The target is a bacterial protein, the GTPase Der C-terminal KH-domain-like domain-containing protein.

Target sequence: MDTSPLNDLVERSVRKNPMARFQNRSMSISYATQTGIKPPTFIFFVPHAKGVHFSYERYLMNAIRSEFGFDKVPIKLIFRKKR

Starting minibinder: GSIVERYKLKVAGKTYILEVRPEEETISLIDENGNTSEREVDSPEEAEARGRALIKFAKKYLKKAKISAPDFMNKLYSILYKEGKDLESIVDQQ

In silico complex, binder last:
Amino acid sequence: MDTSPLNDLVERSVRKNPMARFQNRSMSISYATQTGIKPPTFIFFVPHAKGVHFSYERYLMNAIRSEFGFDKVPIKLIFRKKR
Amino acid sequence: GSIVERYKLKVAGKTYILEVRPEEETISLIDENGNTSEREVDSPEEAEARGRALIKFAKKYLKKAKISAPDFMNKLYSILYKEGKDLESIVDQQ
């Protein structure tokens, strides 16, 4: 899929539910892209991959399923450090 | 090939797989439905250190049949999530 709808969703999701700080540093998602379809695989670029709480990852997974309809398939979420 | 350290865990009747890939600098957790949570770490050495901590914790946890899957996952993610500076002390404490 194109990255524009995914990034629009991510921007809306983060605006509605801001990411928790990590070690007193602000957290954000610079961009996201889909790199696979079997299973649907999404990479999120963040300042600190270890700073993404499990509950926030589930929040993003639920948002993706709701917007794009991946309700019955496994999803792979990858968090990478922004360069 | 890349070195992959893989562990299968059964918690409350559900199976989870932990994968540690030092050369890729990643740690992944896979649930029984195939949902995968993957995090990049900062070095091969950090991946190995966190992998060792996870292995040690998981072995200790596997001896306890009564701990719930959510409690195990919370503790597992605490180890993944906590600042890496204290990782060695966490491993030593158990």
């Amino acid at each position: 899929m194109d990255t524009s709808p995914l990034n629009d969703l991510v921007e809306r999701s983060v605006r509605k539910n801001p990411m928790a700080r990590f070690q007193n540093r602000s957290m954000s998602i610079s961009y996201a892209t889909q790199t696979g379809i079997k299973p649907p695989t999404f990479i999120f670029f963040v300042p600190h991959a270890k700073g993404v709480h499990f509950s926030y990852e589930r929040y993003l997974m639920n948002a993706i399923r709701s917007e794009f309809g991946f309700d019955k398939v496994p999803i792979k979420l990858i968090f990478r450090k922004k360069r | 090939g890349s070195i992959v350290e893989r562990y299968k865990l059964k918690v409350a009747g559900k199976t989870y797989i932990l994968e540690v890939r030092p050369e890729e600098e990643t740690i992944s957790l896979i649930d029984e439905n195939g949902n995968t949570s993957e995090r990049e770490v900062d070095s091969p050495e950090e991946a190995e250190a966190r992998g060792r901590a996870l292995i040690k914790f998981a072995k200790k946890y596997l001896k306890k049949a009564k701990i719930s899957a959510p409690d195990f996952m919370n503790k597992l993610y605490s180890i993944l999530y906590k600042e890496g500076k204290d990782l060695e002390s966490i491993v030593d404490q158990q």

All structures here, and all verdicts on whether binding rises, falls or holds, are computed rather than measured.

What happens when the binder takes Glu40Ile and Glu83Ile? The candidate scores far below the starting design, which remains the baseline. Glu40, on the binder's fourth strand, pairs backbones with target Phe79 and hydrogen bonds to the backbone of target Lys81. Isoleucine keeps the pairing, but its hydrocarbon side chain cannot supply the Lys81 bond. The binder's loop position 83 also leaves target Gln23, so either replacement could be responsible.

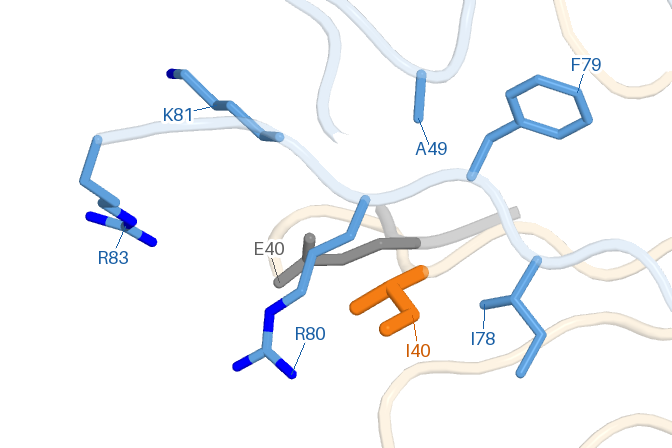
Glu40Ile near target Ile78, Phe79, Arg80 and Lys81, with the old side chain gray, the new one orange and the target blue. These views use one predicted model apiece and draw its polar contacts as dashes; only those that persist from model to model count as bonds in the text.

How do Arg39Val and Tyr81Trp fare? Predicted binding is much weaker. From the same strand, Arg39 forms a salt bridge with target Glu57, hydrogen bonds to the backbone of Ala49 and Val52, and lies against Phe79. Short, uncharged valine only grazes Ala49 and Glu57, and the neighboring binder Glu40 loses its backbone bonds. Trp81 rests on target Lys50 as the tyrosine did, making position 39 the likelier cause.

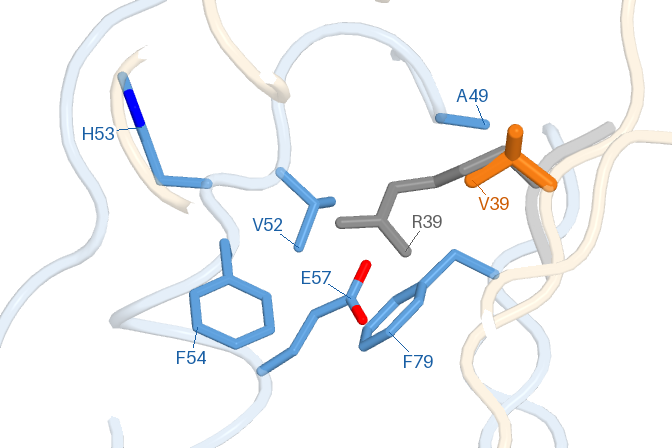
Arg39Val among target Ala49, Val52, Glu57 and Phe79.

What about Leu62Pro with Asn74Asp? The predicted effect is positive, and this candidate becomes the baseline. Asn74, in the binder's second helix, had no lasting hold on the target. Aspartate settles against target His53, Phe54 and Ser55, hydrogen bonding to the backbone of the latter two and to the serine side chain. A carboxylate is a good acceptor for exposed backbone NH groups, which plausibly explains the gain. Loop position 62 stays off the interface, though its proline may contribute indirectly.

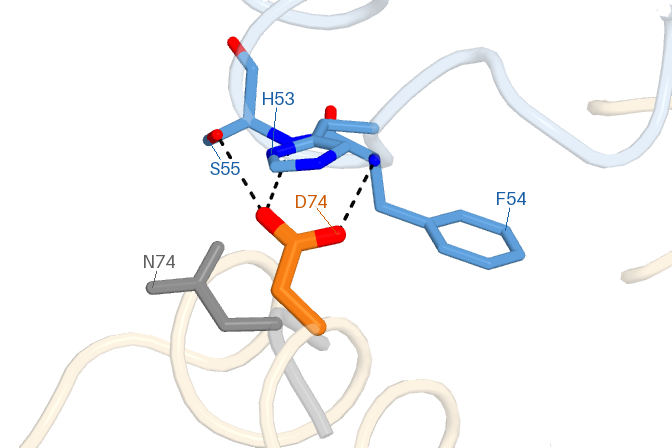
Asn74Asp beside target His53, Phe54 and Ser55, with the old binder laid onto the new pose.

What comes of combining Arg39Phe, Glu40Met and Asp71Pro? The set is predicted to be severely damaging, and no reliable bound arrangement emerges. Hydrophobic side chains replace both the arginine that meets target Glu57 and the glutamate that reaches target Lys81. Position 71 was not a contact, but proline could disturb its helix. The causes cannot be separated.

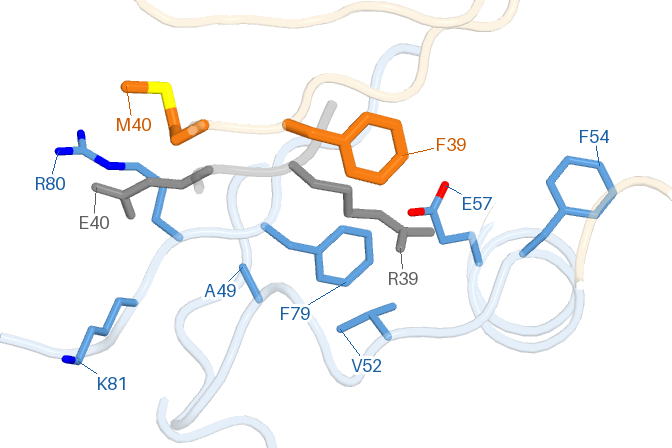
Arg39Phe and Glu40Met with target Val52, Glu57, Phe79, Arg80 and Lys81.

How does the baseline respond to Thr36Ile, Asp74Asn and Tyr77Leu? Predicted binding is sharply reduced. Ile36 preserves the threonine's strand pairing with target Ile75 and Leu77, and binder Leu77 still touches target Phe54. Returning to Asn74, however, removes the hydrogen bonds to target Phe54 and Ser55. That supports a role for the aspartate without isolating it, especially as binder Asn35 also leaves target Met61.

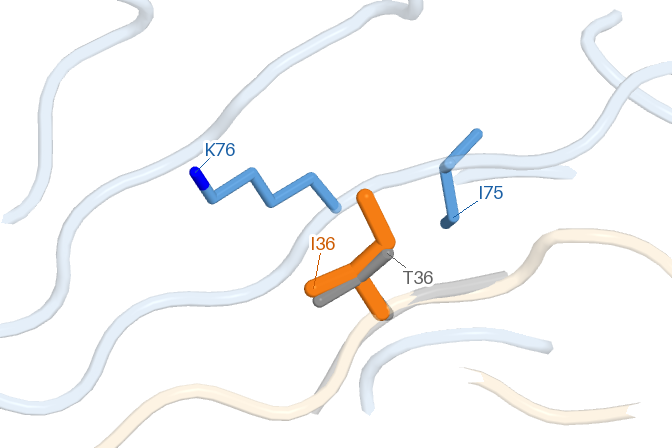
Thr36Ile next to target Ile75 and Lys76.

Where do Thr36Ser, Glu40Phe and Met73Gln lead? The candidate scores well below the baseline, and the binder shifts on the target. Serine, a methyl group smaller than threonine, keeps the strand pairing but loses contact with target Lys76. Phe40 leans on target Ile78 and Arg80 without the backbone bonds to Phe79 and Lys81, while Gln73 touches target Phe54 as methionine did. Added hydrophobic surface seems a poor trade for hydrogen bonds at this end of the strand.

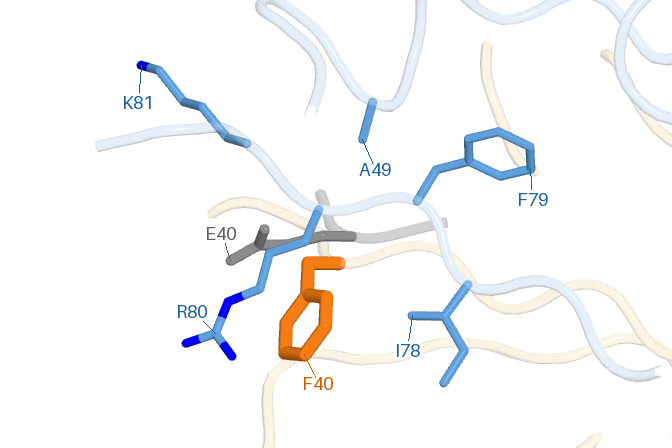
Glu40Phe alongside target Ile78, Phe79, Arg80 and Lys81.

What is the effect of Glu38Tyr, Pro70Leu and Glu88Pro? The predicted effect is strongly negative. Tyr38 lies against target Lys76 and Ile78 but cannot keep the glutamate's salt bridge to Lys76, and binder positions 38 and 40 both stop pairing with target Phe79. Leu70 spreads from target Arg58 onto Phe54 and Ser55, which does not rescue the candidate. Pro88, away from the interface, might also strain the binder's third helix.

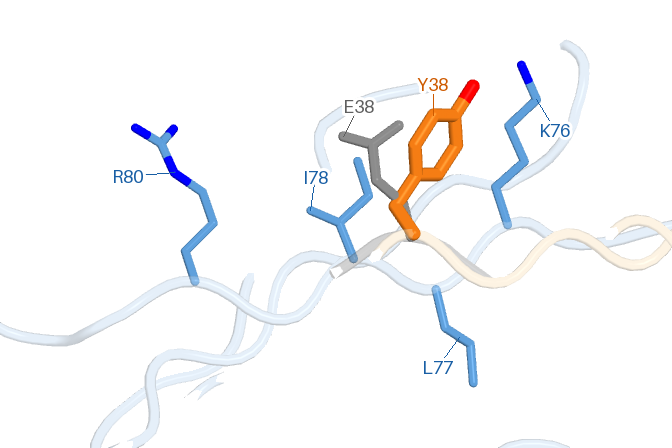
Glu38Tyr near target Lys76, Leu77, Ile78 and Arg80.

And Glu40Gln, Arg50Asp and Pro70Gln together? Predicted binding is essentially unchanged, so the baseline stays. Glutamine has glutamate's reach and keeps its contacts, including the bond to the target Lys81 backbone, suggesting that this position needs hydrogen bonding more than charge. In the binder's first helix, Asp50 turns a like-charge encounter with target Lys50 into a salt bridge, but binder Asp42 loses its own bridge to that lysine, perhaps cancelling the benefit. Gln70 moves from target Arg58 to Phe54.

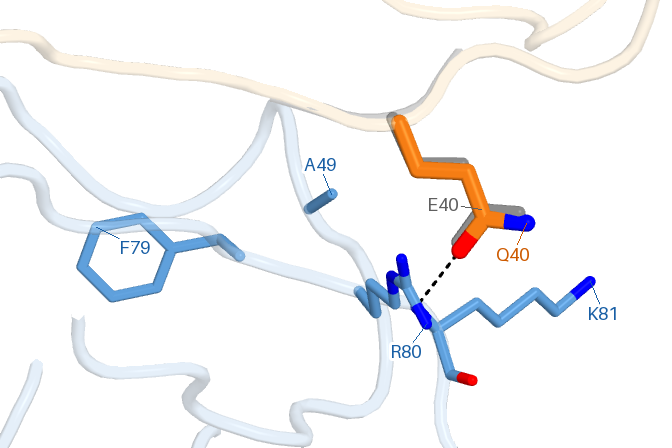
Glu40Gln with target Phe79, Arg80 and Lys81.

What do Glu38Arg and Arg39Lys do? The pair is predicted to be highly damaging. Arg38 keeps the strand pairing but puts a positive charge beside target Lys76, where there was a salt bridge. Lys39 still reaches target Glu57, Phe79 and the Val52 backbone. Repulsion at position 38 is the more obvious explanation, although lysine may also be an imperfect stand-in for arginine's broad, flat tip.

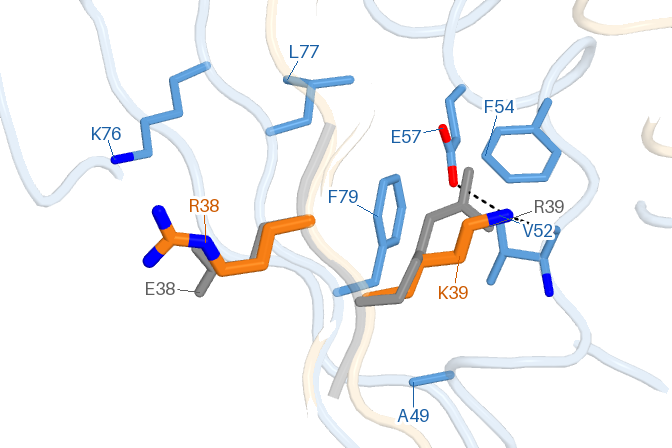
Glu38Arg and Arg39Lys with target Val52, Glu57, Lys76, Leu77 and Phe79.

How does a candidate with Thr36Ser, Ser37Leu and Asp42Ser compare? It scores far below the baseline, and its placement on the target is uncertain. Ser37 had hydrogen bonded to target Glu57 from the middle of the paired strand, where leucine brings bulk and no hydroxyl. Ser42 removes the loop's charged partner for target Lys50, and Ser36 trims the side chain beside target Lys76. Any of these could matter.

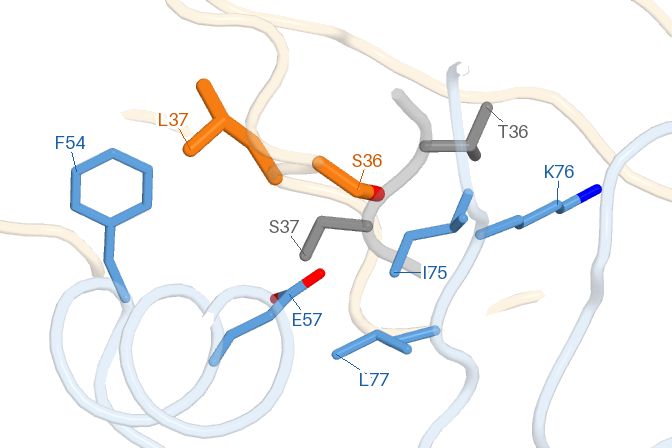
Thr36Ser and Ser37Leu near target Phe54, Glu57, Ile75, Lys76 and Leu77.

What follows from Glu40Lys, Pro70Asp and Tyr77Phe? Predicted binding is greatly reduced. Asp70 gains a salt bridge with target Arg58, and binder Phe77 keeps the contact with target Phe54. Lys40 still pairs with target Phe79 but loses the Lys81 backbone bond and brings positive charge to an already basic stretch. That loss may well outweigh the new salt bridge.

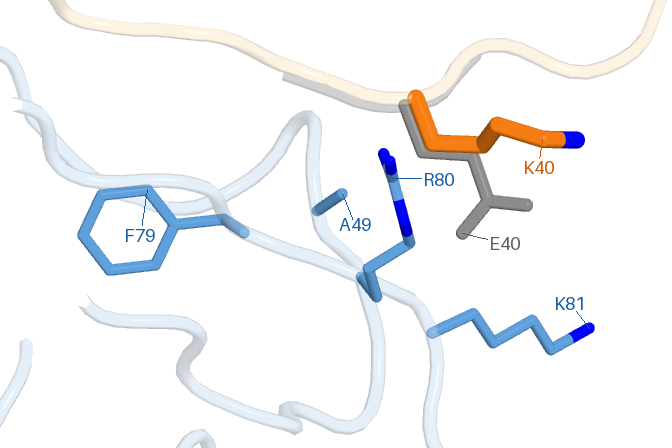
Glu40Lys beside target Phe79, Arg80 and Lys81.

What if the replacements are Arg39Phe and Tyr81Thr? The predicted effect is heavily negative. Phe39 only brushes target Ala49 and Phe79, with nothing to offer Glu57 or the Val52 backbone, and binder Glu40 comes unpaired from target Phe79. In the loop, Thr81 touches target Lys50, whereas tyrosine touched Phe22. As with valine, the site around position 39 appears to need polar groups that a hydrophobic side chain lacks.

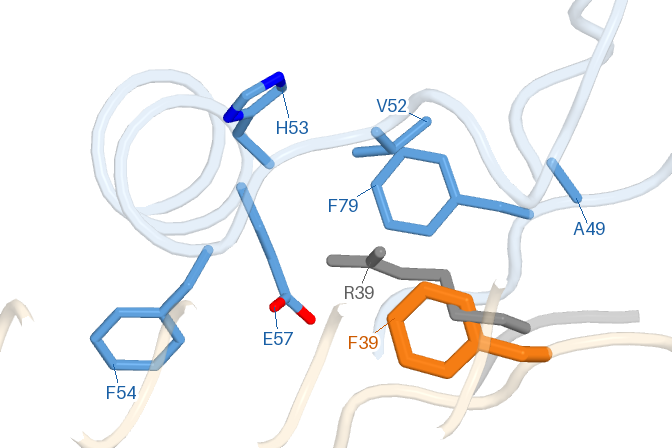
Arg39Phe among target Ala49, Val52, Glu57 and Phe79.

How do Thr36Tyr and Ser37Asp work out? Predicted binding is far weaker, with no dependable model of the complex. Aspartate would put a negative charge where serine hydrogen bonded to target Glu57, and tyrosine would add a large ring beside target Lys76. Repulsion or crowding could unseat the strand, but there are no trustworthy contacts to check this against.

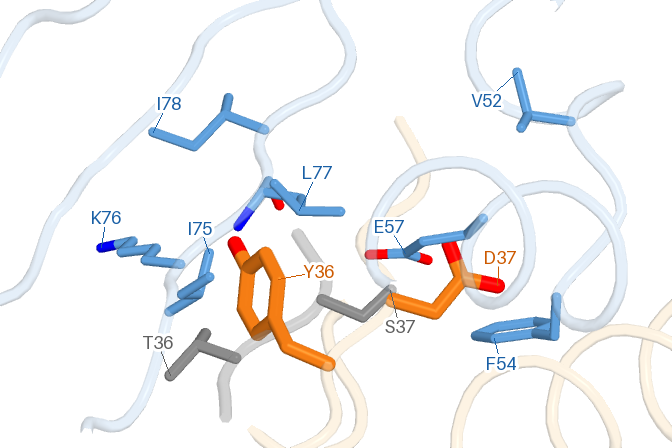
Thr36Tyr and Ser37Asp near target Glu57, Ile75, Lys76 and Leu77, with the variant laid onto the earlier design's pose.

What changes with Glu40Gly and Glu88Lys? This candidate scores a long way below the baseline. Glycine retains the pairing with target Phe79 but gives up the contact with Arg80 and the bond to Lys81, and its flexibility generally suits strands poorly. Position 88 stays clear of the target either way. The likely lesson is that backbone pairing alone is not enough at position 40.

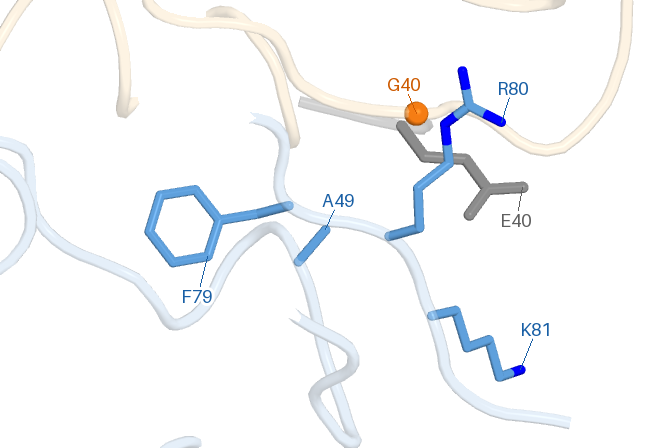
Glu40Gly near target Phe79, Arg80 and Lys81.

What is the verdict on Glu38Asn with Glu46Arg? They are predicted to be very damaging. Asn38 keeps its backbone pairing and finds a hydrogen bond to target Arg80, but the salt bridge to Lys76 is gone. In the first helix, Arg46 abandons the glutamate's bridge to target Lys50, and binder Arg39 and Glu40 both lose their hold on target Phe79. Removing acidic partners from this basic surface is the probable cost.

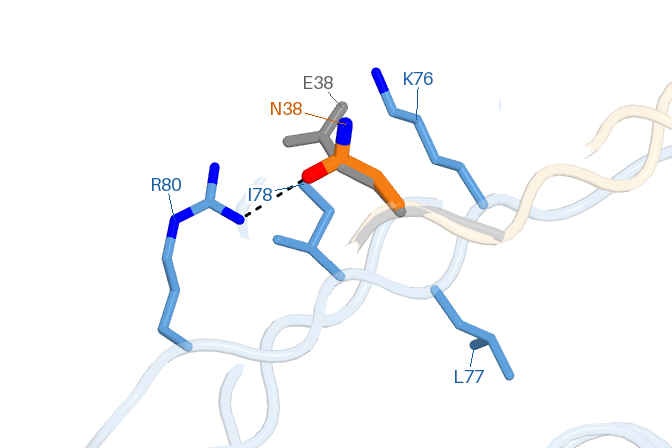
Glu38Asn with target Lys76, Leu77, Ile78 and Arg80.

How do Ile3Asn, Leu80Pro and Lys85Met perform? Predicted binding is greatly improved, and the candidate becomes the baseline. All three are binder loop positions that had no lasting target contact, and only Pro80 now comes near, grazing target Gln23. Elsewhere, binder Ser37 gains contact with target Phe54, and binder Val41 and Glu46 nestle against target Lys50, while binder Asp74 gives up its bonds to target Ser55. The contacts do not readily explain so large a gain. Proline may stiffen its loop, but no single replacement can be credited.

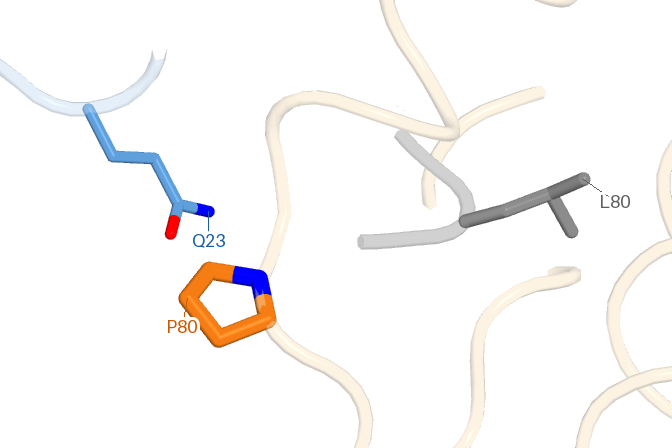
Leu80Pro near target Gln23, with the old binder laid onto the new pose.

What results from Ala12Gly, Asp74Asn and Pro80Leu? The candidate scores far below the new baseline. Asn74 merely skims target Phe54, losing the aspartate's backbone bond to it and its contact with His53. Leu80 and Gly12 sit off the interface, and binder Ser37 and Arg39 also leave Phe54. New salt bridges to target Lys50, Arg80 and Arg83 do not compensate. Undoing two retained replacements at once suggests that at least one matters, though the glycine could also contribute.

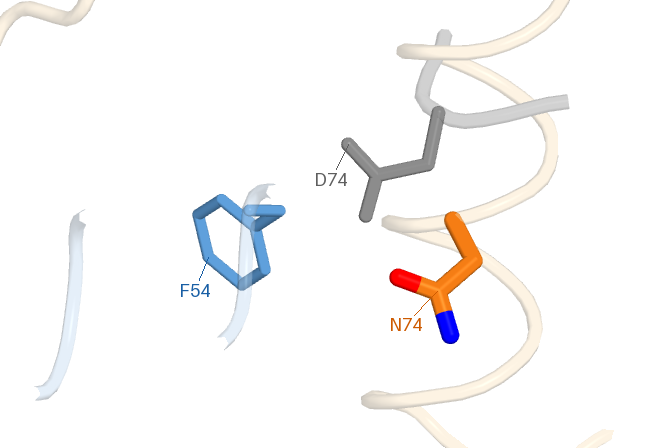
Asp74Asn beside target Phe54, with the old binder laid onto the new pose.

What about Arg39Tyr paired with Asp74Leu? Predicted binding is drastically reduced, and the binder finds no convincing position. Tyrosine cannot reproduce arginine's salt bridge to target Glu57, and leucine cannot accept a hydrogen bond from the target Phe54 backbone. Both original residues also touched Phe54, so the pair probably loosens that region from two sides.

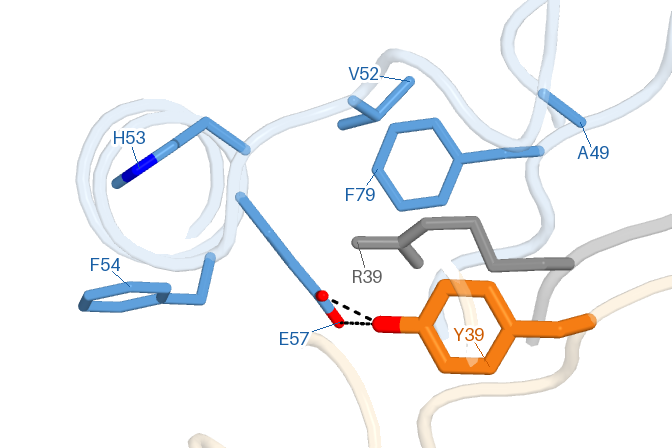
Arg39Tyr among target Ala49, Val52, Phe54, Glu57 and Phe79.

How does the design take Pro70Ala and Tyr77Arg? The predicted effect is markedly negative. Ala70 touches target Phe54 as proline did. Binder Tyr77 had spanned target Lys50 and Phe54, whereas arginine leaves the aromatic ring and brings like charge to the lysine, and binder Glu46 loses some of its contact there. This points to position 77, although proline may also help shape the start of the helix.

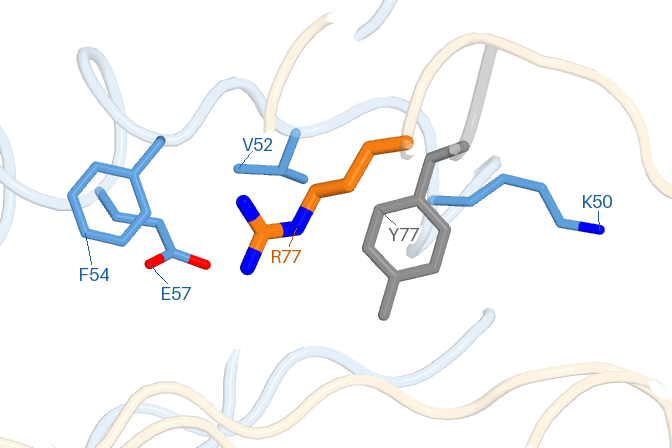
Tyr77Arg with target Lys50, Val52, Phe54 and Glu57.

The best design overall carries Leu62Pro and Asn74Asp together with Ile3Asn, Leu80Pro and Lys85Met. Its predicted binding is much stronger than the starting design's, and its interface is modelled with confidence.

Final sequence: GSNVERYKLKVAGKTYILEVRPEEETISLIDENGNTSEREVDSPEEAEARGRALIKFAKKYPKKAKISAPDFMDKLYSIPYKEGMDLESIVDQQ

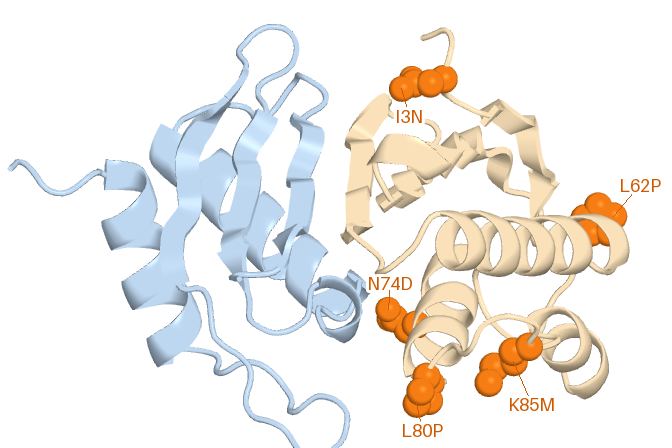
The whole final complex, with the target pale blue, the binder pale orange and the side chains that differ from the start as orange spheres.

So what does this target want? The predictions favor a binder strand, residues 35 to 40, paired with the target strand from Ile75 to Phe79. Along it, they favor Asn35 by target Met61 and Arg65, threonine at 36 against target Lys76, and a small hydroxyl at 37 for target Glu57. Position 38 is best acidic, facing target Lys76. Position 39 is best as arginine, linking target Glu57 to the backbone of Ala49 and Val52. Position 40 suits glutamate, or apparently glutamine, reaching the target Lys81 backbone.

Beyond the strand, the predictions favor acidic binder residues at 42 and 46 around target Lys50, and a helix that covers target Phe54 with Pro70, Met73, Asp74 and Tyr77, the aspartate also bonding to that residue's backbone. The binder's loops are worth varying even where they make little contact.

The predictions disfavor hydrophobic replacements at binder positions 37 to 40, glycine at 40, loss of the aspartate at 74, negative charge beside target Glu57, and added positive charge near target Lys50, Lys76 or Arg80. Because every candidate combined replacements, these preferences are inferences from the overall pattern.